# Side-chain replacements in an antibody Fv designed against a DUF2513 domain-containing protein

The target is a DUF2513 domain-containing protein: MKLNEDCVRAVLLDVENEYQFGSFLHLKDFEESQSSKFSKEEIEYTIIRLEEAGFIIATIDWVNARPFYVSVGSLTWKGHEFLDNVRDSKVWSETKVVASKVGSVSLSMLATIASSVITKSLGLN

The starting Fv, numbered sequentially along its heavy (HC) and light (LC) chains, is: VH: QVQLVQSGAEVKKPGASVKVSCKASGYDFTSGLTNWVRQAPGQGLEWMGDIYPRYGLAQYDKKFQGRVTMTRDTSISTAYMELSRLRSDDTAVYYCARQDVEDEDDFSFDVWGQGTTVTVSS VL: DIQMTQSPSFLSASVGDRVTITCRASQGVGNYVAWYQQKPEKAPKRLIYANKPDPSGVPSRFSGSGSGTEFTLTISSLQPEDFATYYCQQTDNYISTFGQGTKLEIK

In silico complex, binder last:
């Protein structure tokens, strides 16, 4: 199963927009906002990898090699920092196009490209 | 008001090269991609490649790799497509087209040049 | 490579008819599909992208639908000025692939 960068960004935006102290997001909350663009399996996989990578705080319980229970808390500092680089639609569009030409697809590299895109749009080097 | 104006028709012999220009006006040339698409007589549209003027980054369809070069001059808001080692089946209308990067859901072509007819004949 | 297969290749219809043109992708392309109209001796003109009308203004009789592998352009009430060739395009992999085209003739 392949990590979808658009799904990564969409999940992080959902967490940022919906998180409140004392409550958790569940898989159904992401499905309600994102199912027109991404499959349930894509959303699940993305949440799992973002928790593993330290972008979000989440609890994932497994049964029979499948996610049984998914509970998402907040973005981490790392999650916020990534999202700050890729939040803007124009920046994200340009970042994906640039990445496609240089063959780079890691989340770390996307954030670096996005930072460069922002810097150029402001006239900074 | 957004406009792409292409250079005039060309007649070439087999083995020669052609360079077609595409001048942009009414928008920031560096903020969108210039794509090149050709259409042989009576045929469909064939994508050749694109260039991102801000970065000078180009990519080419496999069919044209090694024969096509896409460049730009940002000081005059102009993109160029050069096709070398021309053959008779390169006879076509060559279009430039803008791909806007404002919308993350849109990588299609919103503005097209008028086309440049390139005829390759002995 | 992603292939786009367009059907029908030729279509003849009367003014007022509802016309449907279909495009199939060889793999899922999300909603990264656009539709173009091309009249003889003219450059293509974008009608629909991501199932939305071009912001430059497109007659409301033109609509797009679909996701994944199957996409449809619908003309709800055909007008005389709609005779043209129609192309679908995918851009999901950051390159462009066009369908073969559908030539629409008005009777």
């Amino acid at each position: 199963m392949k990590l979808n960068e658009d799904c990564v960004r969409a999940v992080l935006l959902d967490v940022e927009n919906e998180y409140q102290f004392g409550s958790f997001l569940h898989l159904k909350d992401f499905e309600e906002s994102q199912s027109s663009k991404f499959s349930k399996e894509e959303i699940e996989y993305t949440i799992i990898r973002l928790e593993e990578a330290g972008f979000i705080i989440a609890t994932i319980d497994w049964v029979n090699a499948r996610p049984f229970y998914v509970s998402v808390g907040s973005l981490t500092w790392k999650g916020h920092e990534f999202l700050d680089n890729v939040r803007d639609s124009k920046v994200w569009s340009e970042t994906k196009v640039v990445a496609s030409k240089v063959g780079s697809v890691s989340l770390s590299m996307l954030a670096t490209i996005a930072s460069s895109v922002i810097t150029k749009s402001l006239g900074l080097n | 008001q957004v406009q792409l104006v292409q250079s005039g028709a060309e007649v070439k012999k087999p083995g020669a090269s052609v360079k077609v220009s595409c001048k942009a006006s009414g928008y920031d040339f560096t903020s969108g991609l210039t794509n090149w698409v050709r259409q042989a007589p009576g045929q469909g549209l064939e994508w050749m490649g694109d260039i991102y003027p801000r970065y000078g980054l180009a990519q080419y369809d496999k069919k044209f790799q090694g024969r096509v070069t896409m460049t730009r001059d940002t000081s005059i808001s102009t993109a160029y497509m050069e096709l070398s080692r021309l053959r008779s089946d390169d006879t076509a209308v060559y279009y430039c087209a803008r791909q806007d990067v404002e919308d993350e859901d849109d990588f299609s072509f919103d503005v097209w040049g008028q086309g440049t007819t390139v005829t390759v004949s002995s | 490579d992603i292939q786009m297969t367009q059907s029908p290749s030729f279509l003849s219809a009367s003014v007022g008819d509802r016309v449907t043109i279909t495009c199939r992708a060889s793999q899922g392309v999300g909603n990264y599909v656009a539709w173009y109209q091309q009249k003889p001796e003219k450059a293509p003109k974008r009608l629909i992208y991501a199932n939305k009308p071009d912001p430059s203004g497109v007659p409301s009789r033109f609509s797009g639908s679909g996701s994944g592998t199957e996409f449809t352009l619908t003309i709800s009430s055909l007008q005389p000025e709609d005779f043209a060739t129609y192309y679908c395009q995918q851009t999901d992999n950051y390159i462009s692939t066009f369908g073969q085209g559908t030539k629409l003739e008005i009777k």

All structures and changes in binding described here are computed predictions, not measurements.

## The heavy-chain loops around target E94 and V97

Against the starting design, the variant with HC Y55L, HC D105Y and LC G30K loses heavily on predicted affinity. Leucine cannot make the hydrogen bond from HC Y55 to target E94, and tyrosine cannot make the salt bridge from HC D105 to target K37, while LC G30 has no steady contact to lose. The variant cannot be placed reliably on the target, so the cause remains open.

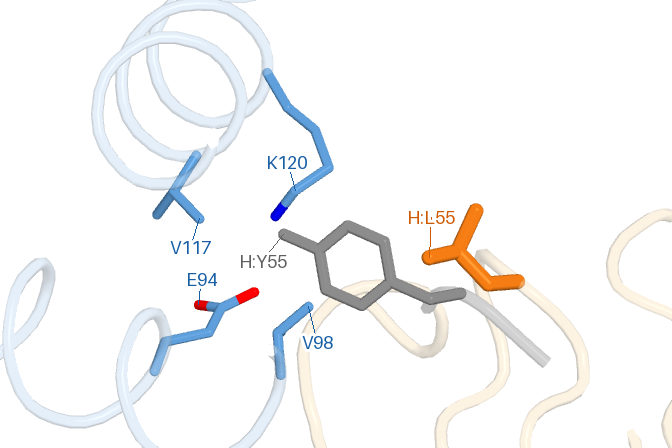
HC Y55L beside target E94, V98, V117 and K120, with the old side chain gray, the new one orange and target residues blue. These views use one predicted model apiece and draw its polar contacts as dashes; the text counts only contacts that most of the models share.

Swapped into the starting design, HC Y52V, V101L and F107Y boost predicted binding. HC V52 gives up the tyrosine's hydrogen bond to target E94 and rests against target K101. The longer HC L101 keeps a backbone hydrogen bond to target S93 and also reaches target V97, while HC Y107 trades packing against V97 for a hydrogen bond to target K96. The gain cannot be divided among the three, which all enter the working design.

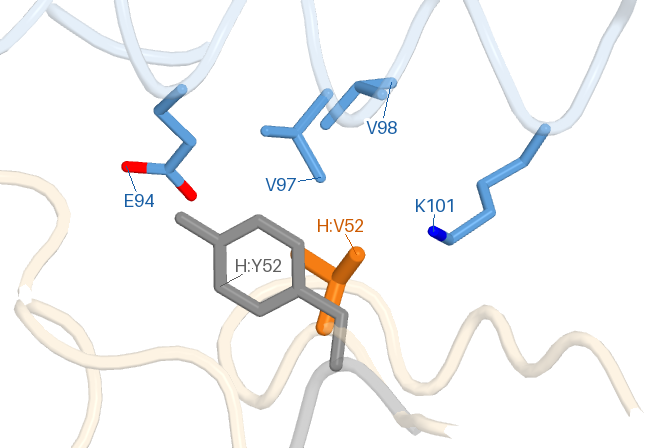
HC Y52V beside target E94, V97, V98 and K101.

With HC V52Y, Y55K and L101V, predicted binding is far weaker than in the working design. Two replacements restore starting residues. The third removes a ring lying against target V98, V117 and K120, and its positive charge may repel K120, although no dependable pose supports this inference.

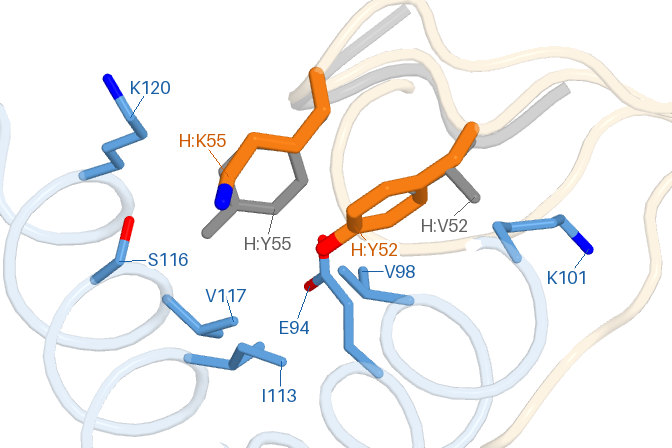
HC Y55K and V52Y, laid onto the earlier design's pose, near target E94, V98, K101, V117 and K120.

When HC V52Y and L101I are applied, binding is expected to weaken. HC Y52 leaves target K101 for E94, V97 and V98, and both it and HC Y55 regain hydrogen bonds to E94. HC I101 still meets target S93 and V97 but no longer E94, and HC R54 and Y55 shed some contacts. These mixed changes do not clearly explain the loss.

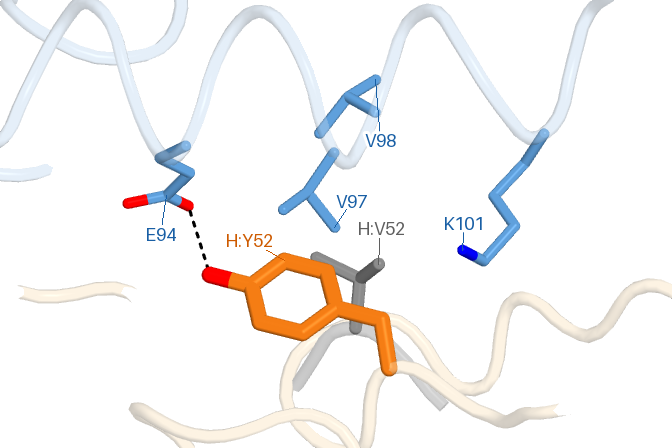
HC V52Y beside target E94, V97, V98 and K101.

## CDR-H3 and the surface around target K37

Against the working design, the HC L101I and D105Y variant loses by a wide margin on predicted affinity. HC D105 only grazes target K37, whereas HC L101 lies against target E94 and V97. Isoleucine branches closer to the backbone and may fit there less well, but the variant's placement is too uncertain to tell.

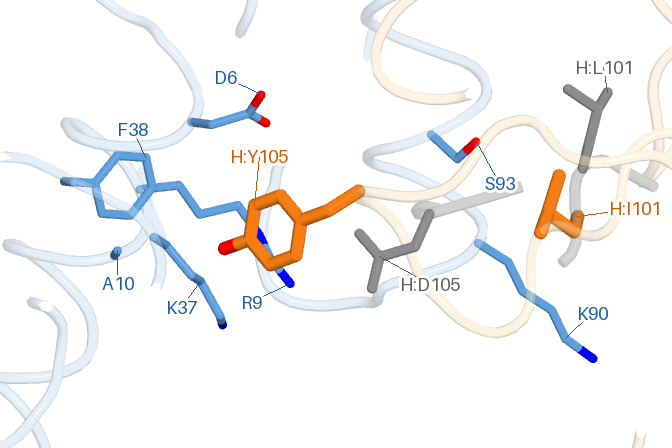
HC L101I and D105Y near target D6, R9, K37, K90 and S93.

Introduced together, HC V52Y and D105Y improve predicted binding. HC Y52 again exchanges target K101 for a hydrogen bond to E94 and packing against E94 and V97. HC Y105 lies against target D6 and K37 and hydrogen-bonds to target R9, suggesting that a large, neutral, polar ring suits this patch of mixed charge. Both are carried forward. Each has just lost when paired with HC L101I, which casts suspicion on the isoleucine.

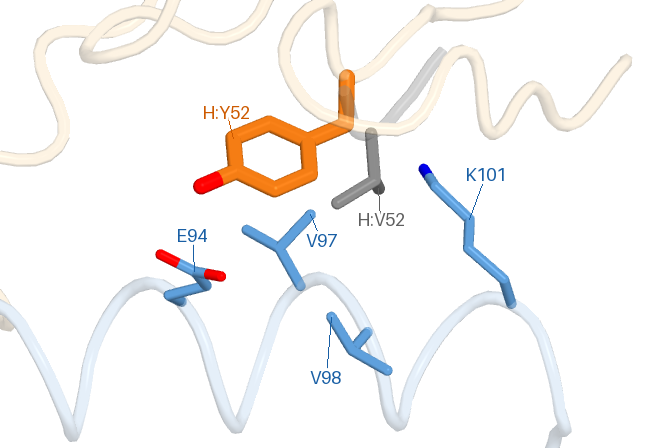
HC V52Y among target E94, V97, V98 and K101.

## CDR-H2 and its neighboring loops

In the HC Y52L, L101V and E102F variant, modelled binding is much weaker than in the working design. The replacements remove the hydroxyl bonded to target E94, shorten the side chain against target S93 and V97, and eliminate the charge paired with target K90. Any of these could matter, and no reliable pose distinguishes them.

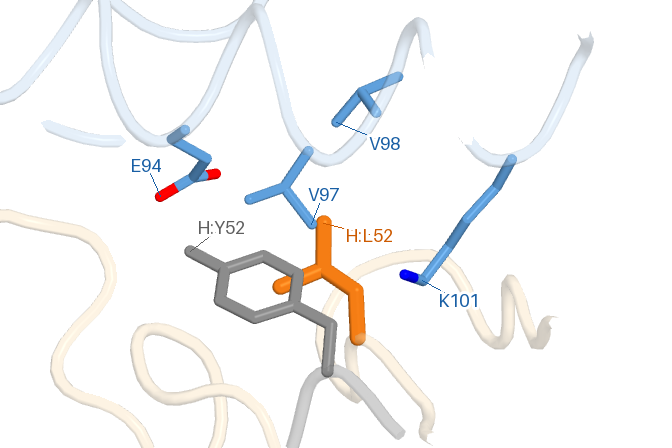
HC Y52L beside target E94, V97, V98 and K101.

When HC L33I, HC R54K and LC K52S are applied, binding is expected to stay about the same. HC I33 rests against target V97, which leucine only brushes, and HC K54 preserves the salt bridge to target E94. LC position 52 makes no lasting contact either way. This conservative chemistry is consistent with a tie, and the working design is unchanged.

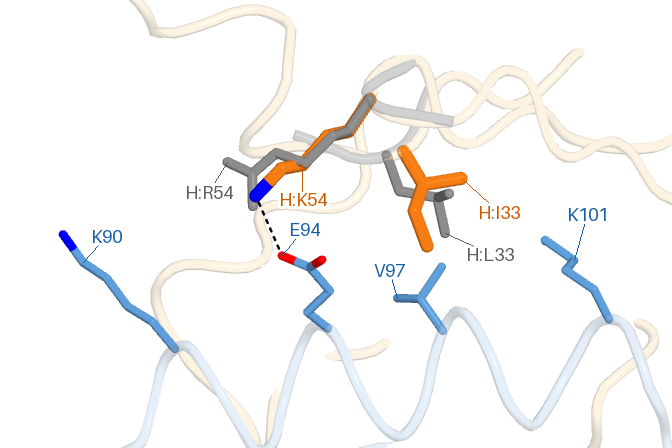
HC R54K and L33I near target K90, E94, V97 and K101.

## The CDR-L1 edge and the CDR-H3 center

Against the working design, the LC G30K and N31R variant falls far behind on predicted affinity. LC G30 has no steady partner, but LC N31 hydrogen-bonds to the backbone of target S36 and touches target K37. Added positive charge near that lysine may be unfavorable, though the new arrangement is unresolved.

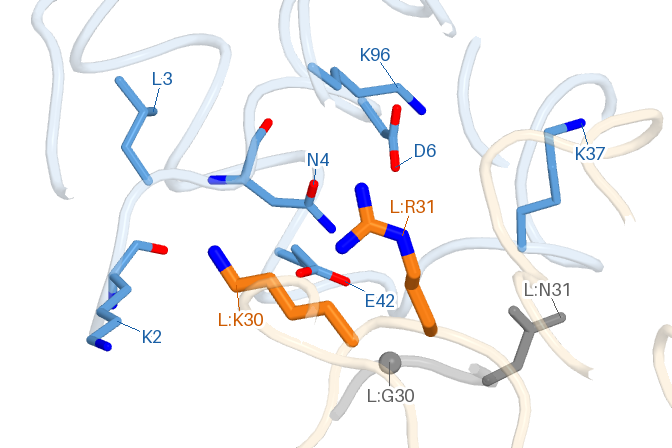
LC N31R and G30K, laid onto the earlier design's pose, near target N4, D6, K37 and E42.

Swapped into the working design, HC L101I and LC G30K severely impair predicted binding. Of the two original residues, only HC L101 engages the target, at S93 and V97. No trustworthy pose emerges, but the result fits the earlier losses involving isoleucine.

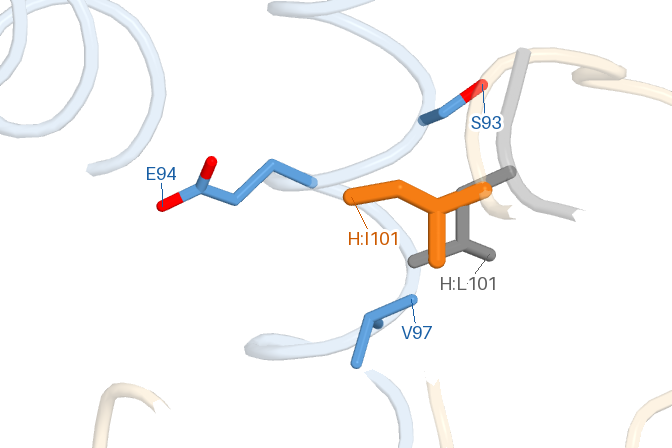
HC L101I beside target S93, E94 and V97.

In the HC R54K and L101V variant, predicted binding is far weaker than in the working design. Local contacts explain little, since HC K54 still pairs with target E94 and HC V101 still meets target S93 and V97. Further along the loop, however, HC E104 loses packing against target R9 and W92 and a hydrogen bond to target S89. Because HC R54K also appears in the earlier tie, valine is the likelier cause, perhaps by changing how the loop sits.

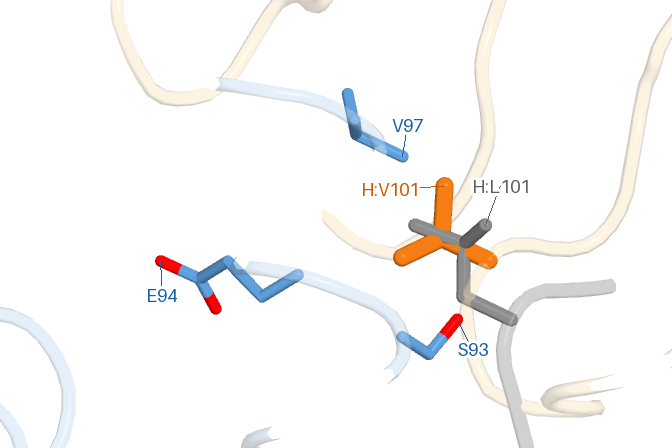
HC L101V beside target S93, E94 and V97.

## The light-chain loops and their heavy-chain neighbors

When HC L33F and LC Y94L are applied, binding is expected to weaken sharply. HC L33 only skims target V97 and K101, while LC Y94 spans target K96, V97 and S100. Either crowding by phenylalanine or loss of the broad tyrosine ring could be responsible, and the complex cannot be modelled with confidence.

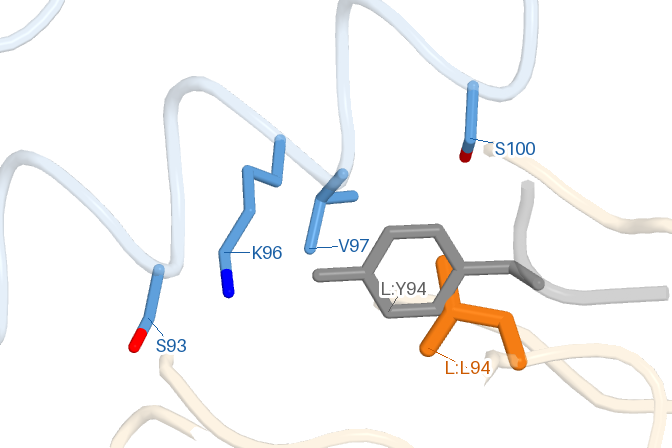
LC Y94L beside target S93, K96, V97 and S100.

Against the working design, the HC A58T and LC G30K variant wins on predicted affinity. HC T58, like alanine, hardly reaches target K101. LC K30 gains a contact with target N4 that glycine lacks, while LC N31 loses its hydrogen bond to target S36. The lysine's reach may help, but its effect is not isolated, and it also appears in three losing variants. Both replacements join the working design.

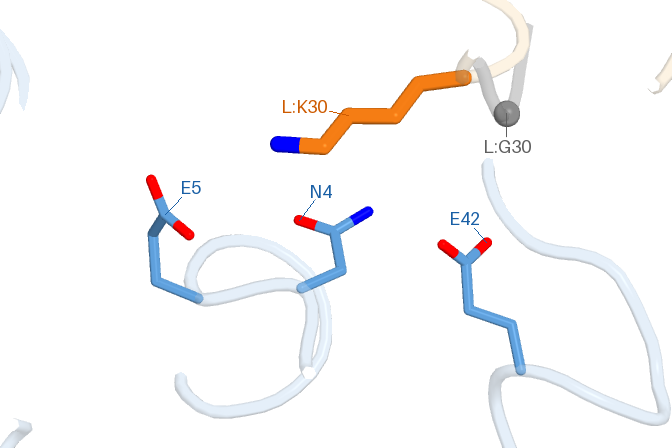
LC G30K beside target N4, E5 and E42.

## The surface around target K96 and S100

Placed in this working design, HC Y107F and LC Y94K greatly impair predicted binding. Without its hydroxyl, HC F107 loses hydrogen bonds to target D6 and K96 and simply rests against K96 and V97. LC K94 retains only target S100 among the tyrosine's partners, and its charge may repel target K96. HC Y55 also loses hold of target E94, so the disturbance appears to spread.

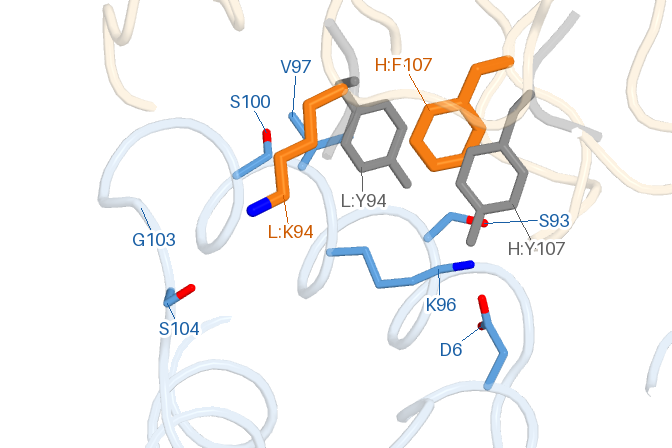
LC Y94K and HC Y107F near target D6, K96, V97 and S100.

With HC R54S and LC Y94A, computed binding is much weaker than in the working design. Serine cannot form the salt bridge to target E94, and alanine is probably too small to cover target K96, V97 and S100. Without a credible pose, the two effects cannot be weighed.

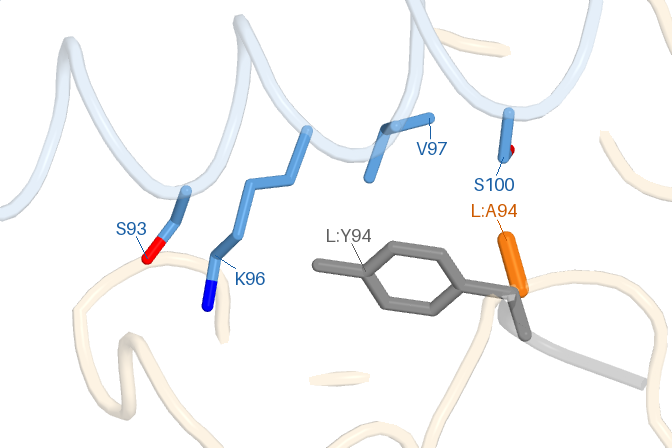
LC Y94A beside target S93, K96, V97 and S100.

When LC N93L and Y94H are applied, binding is expected to weaken greatly. LC L93 takes over packing against target K96 and V97 and makes a backbone hydrogen bond to S100, while LC H94 touches only target S100. The pose shifts, separating HC Y55 from target E94 and loosening HC E104 against target R9. Contacts gained elsewhere apparently fail to compensate.

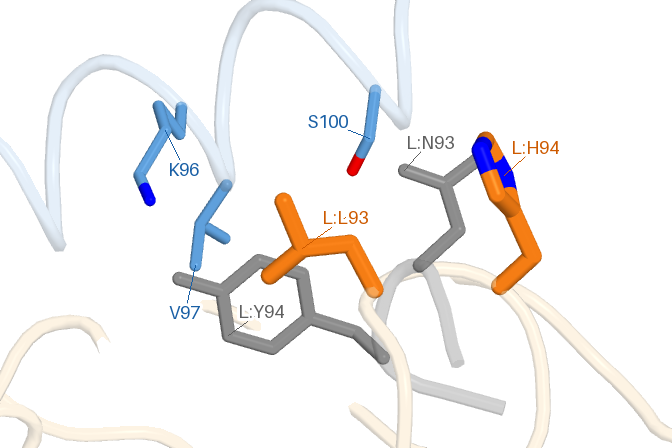
LC N93L and Y94H near target K96, V97 and S100, with the old binder laid onto the new pose.

## The interface as a whole

The best design overall carries HC A58T, V101L, D105Y and F107Y together with LC G30K, and has its original tyrosine back at HC position 52. Its predicted binding is far better than that of the start, although the modelled interface is only moderately certain.

Its sequence is: VH: QVQLVQSGAEVKKPGASVKVSCKASGYDFTSGLTNWVRQAPGQGLEWMGDIYPRYGLTQYDKKFQGRVTMTRDTSISTAYMELSRLRSDDTAVYYCARQDLEDEYDYSFDVWGQGTTVTVSS VL: DIQMTQSPSFLSASVGDRVTITCRASQGVKNYVAWYQQKPEKAPKRLIYANKPDPSGVPSRFSGSGSGTEFTLTISSLQPEDFATYYCQQTDNYISTFGQGTKLEIK

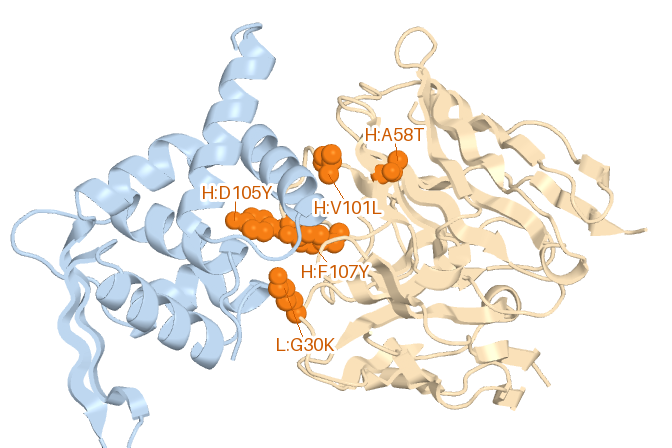
The whole final complex, with the target pale blue, the binder pale orange and side chains that differ from the start as orange spheres.

The predictions favor a binder that covers target V97 and V98 with leucines and aromatic rings while matching the charges around them. In CDR-H2, HC Y52 and Y55 offer hydroxyls to target E94, and HC position 54 supplies a positive charge. HC D50 pairs with target K101, and HC L57 lies against target V98 and K101.

In CDR-H3, the favored set is leucine at HC 101 against target S93 and V97, glutamate at HC 104 paired with target R9, and tyrosines at HC 105 and 107 reaching target D6, R9, K37 and K96. LC Y94 provides a broad ring over target K96, V97 and S100, supported by LC N93 at target S100, LC Y32 at target D6 and LC K30 at target N4.

The predictions disfavor exchanging HC L101 for valine or isoleucine, replacing HC Y55 or LC Y94, and adding positive charge beside target K37, K96 or K120. Because every variant combines replacements, these preferences are inferences from recurring patterns, and a side chain that appears in a loss can still belong to a gain with different partners.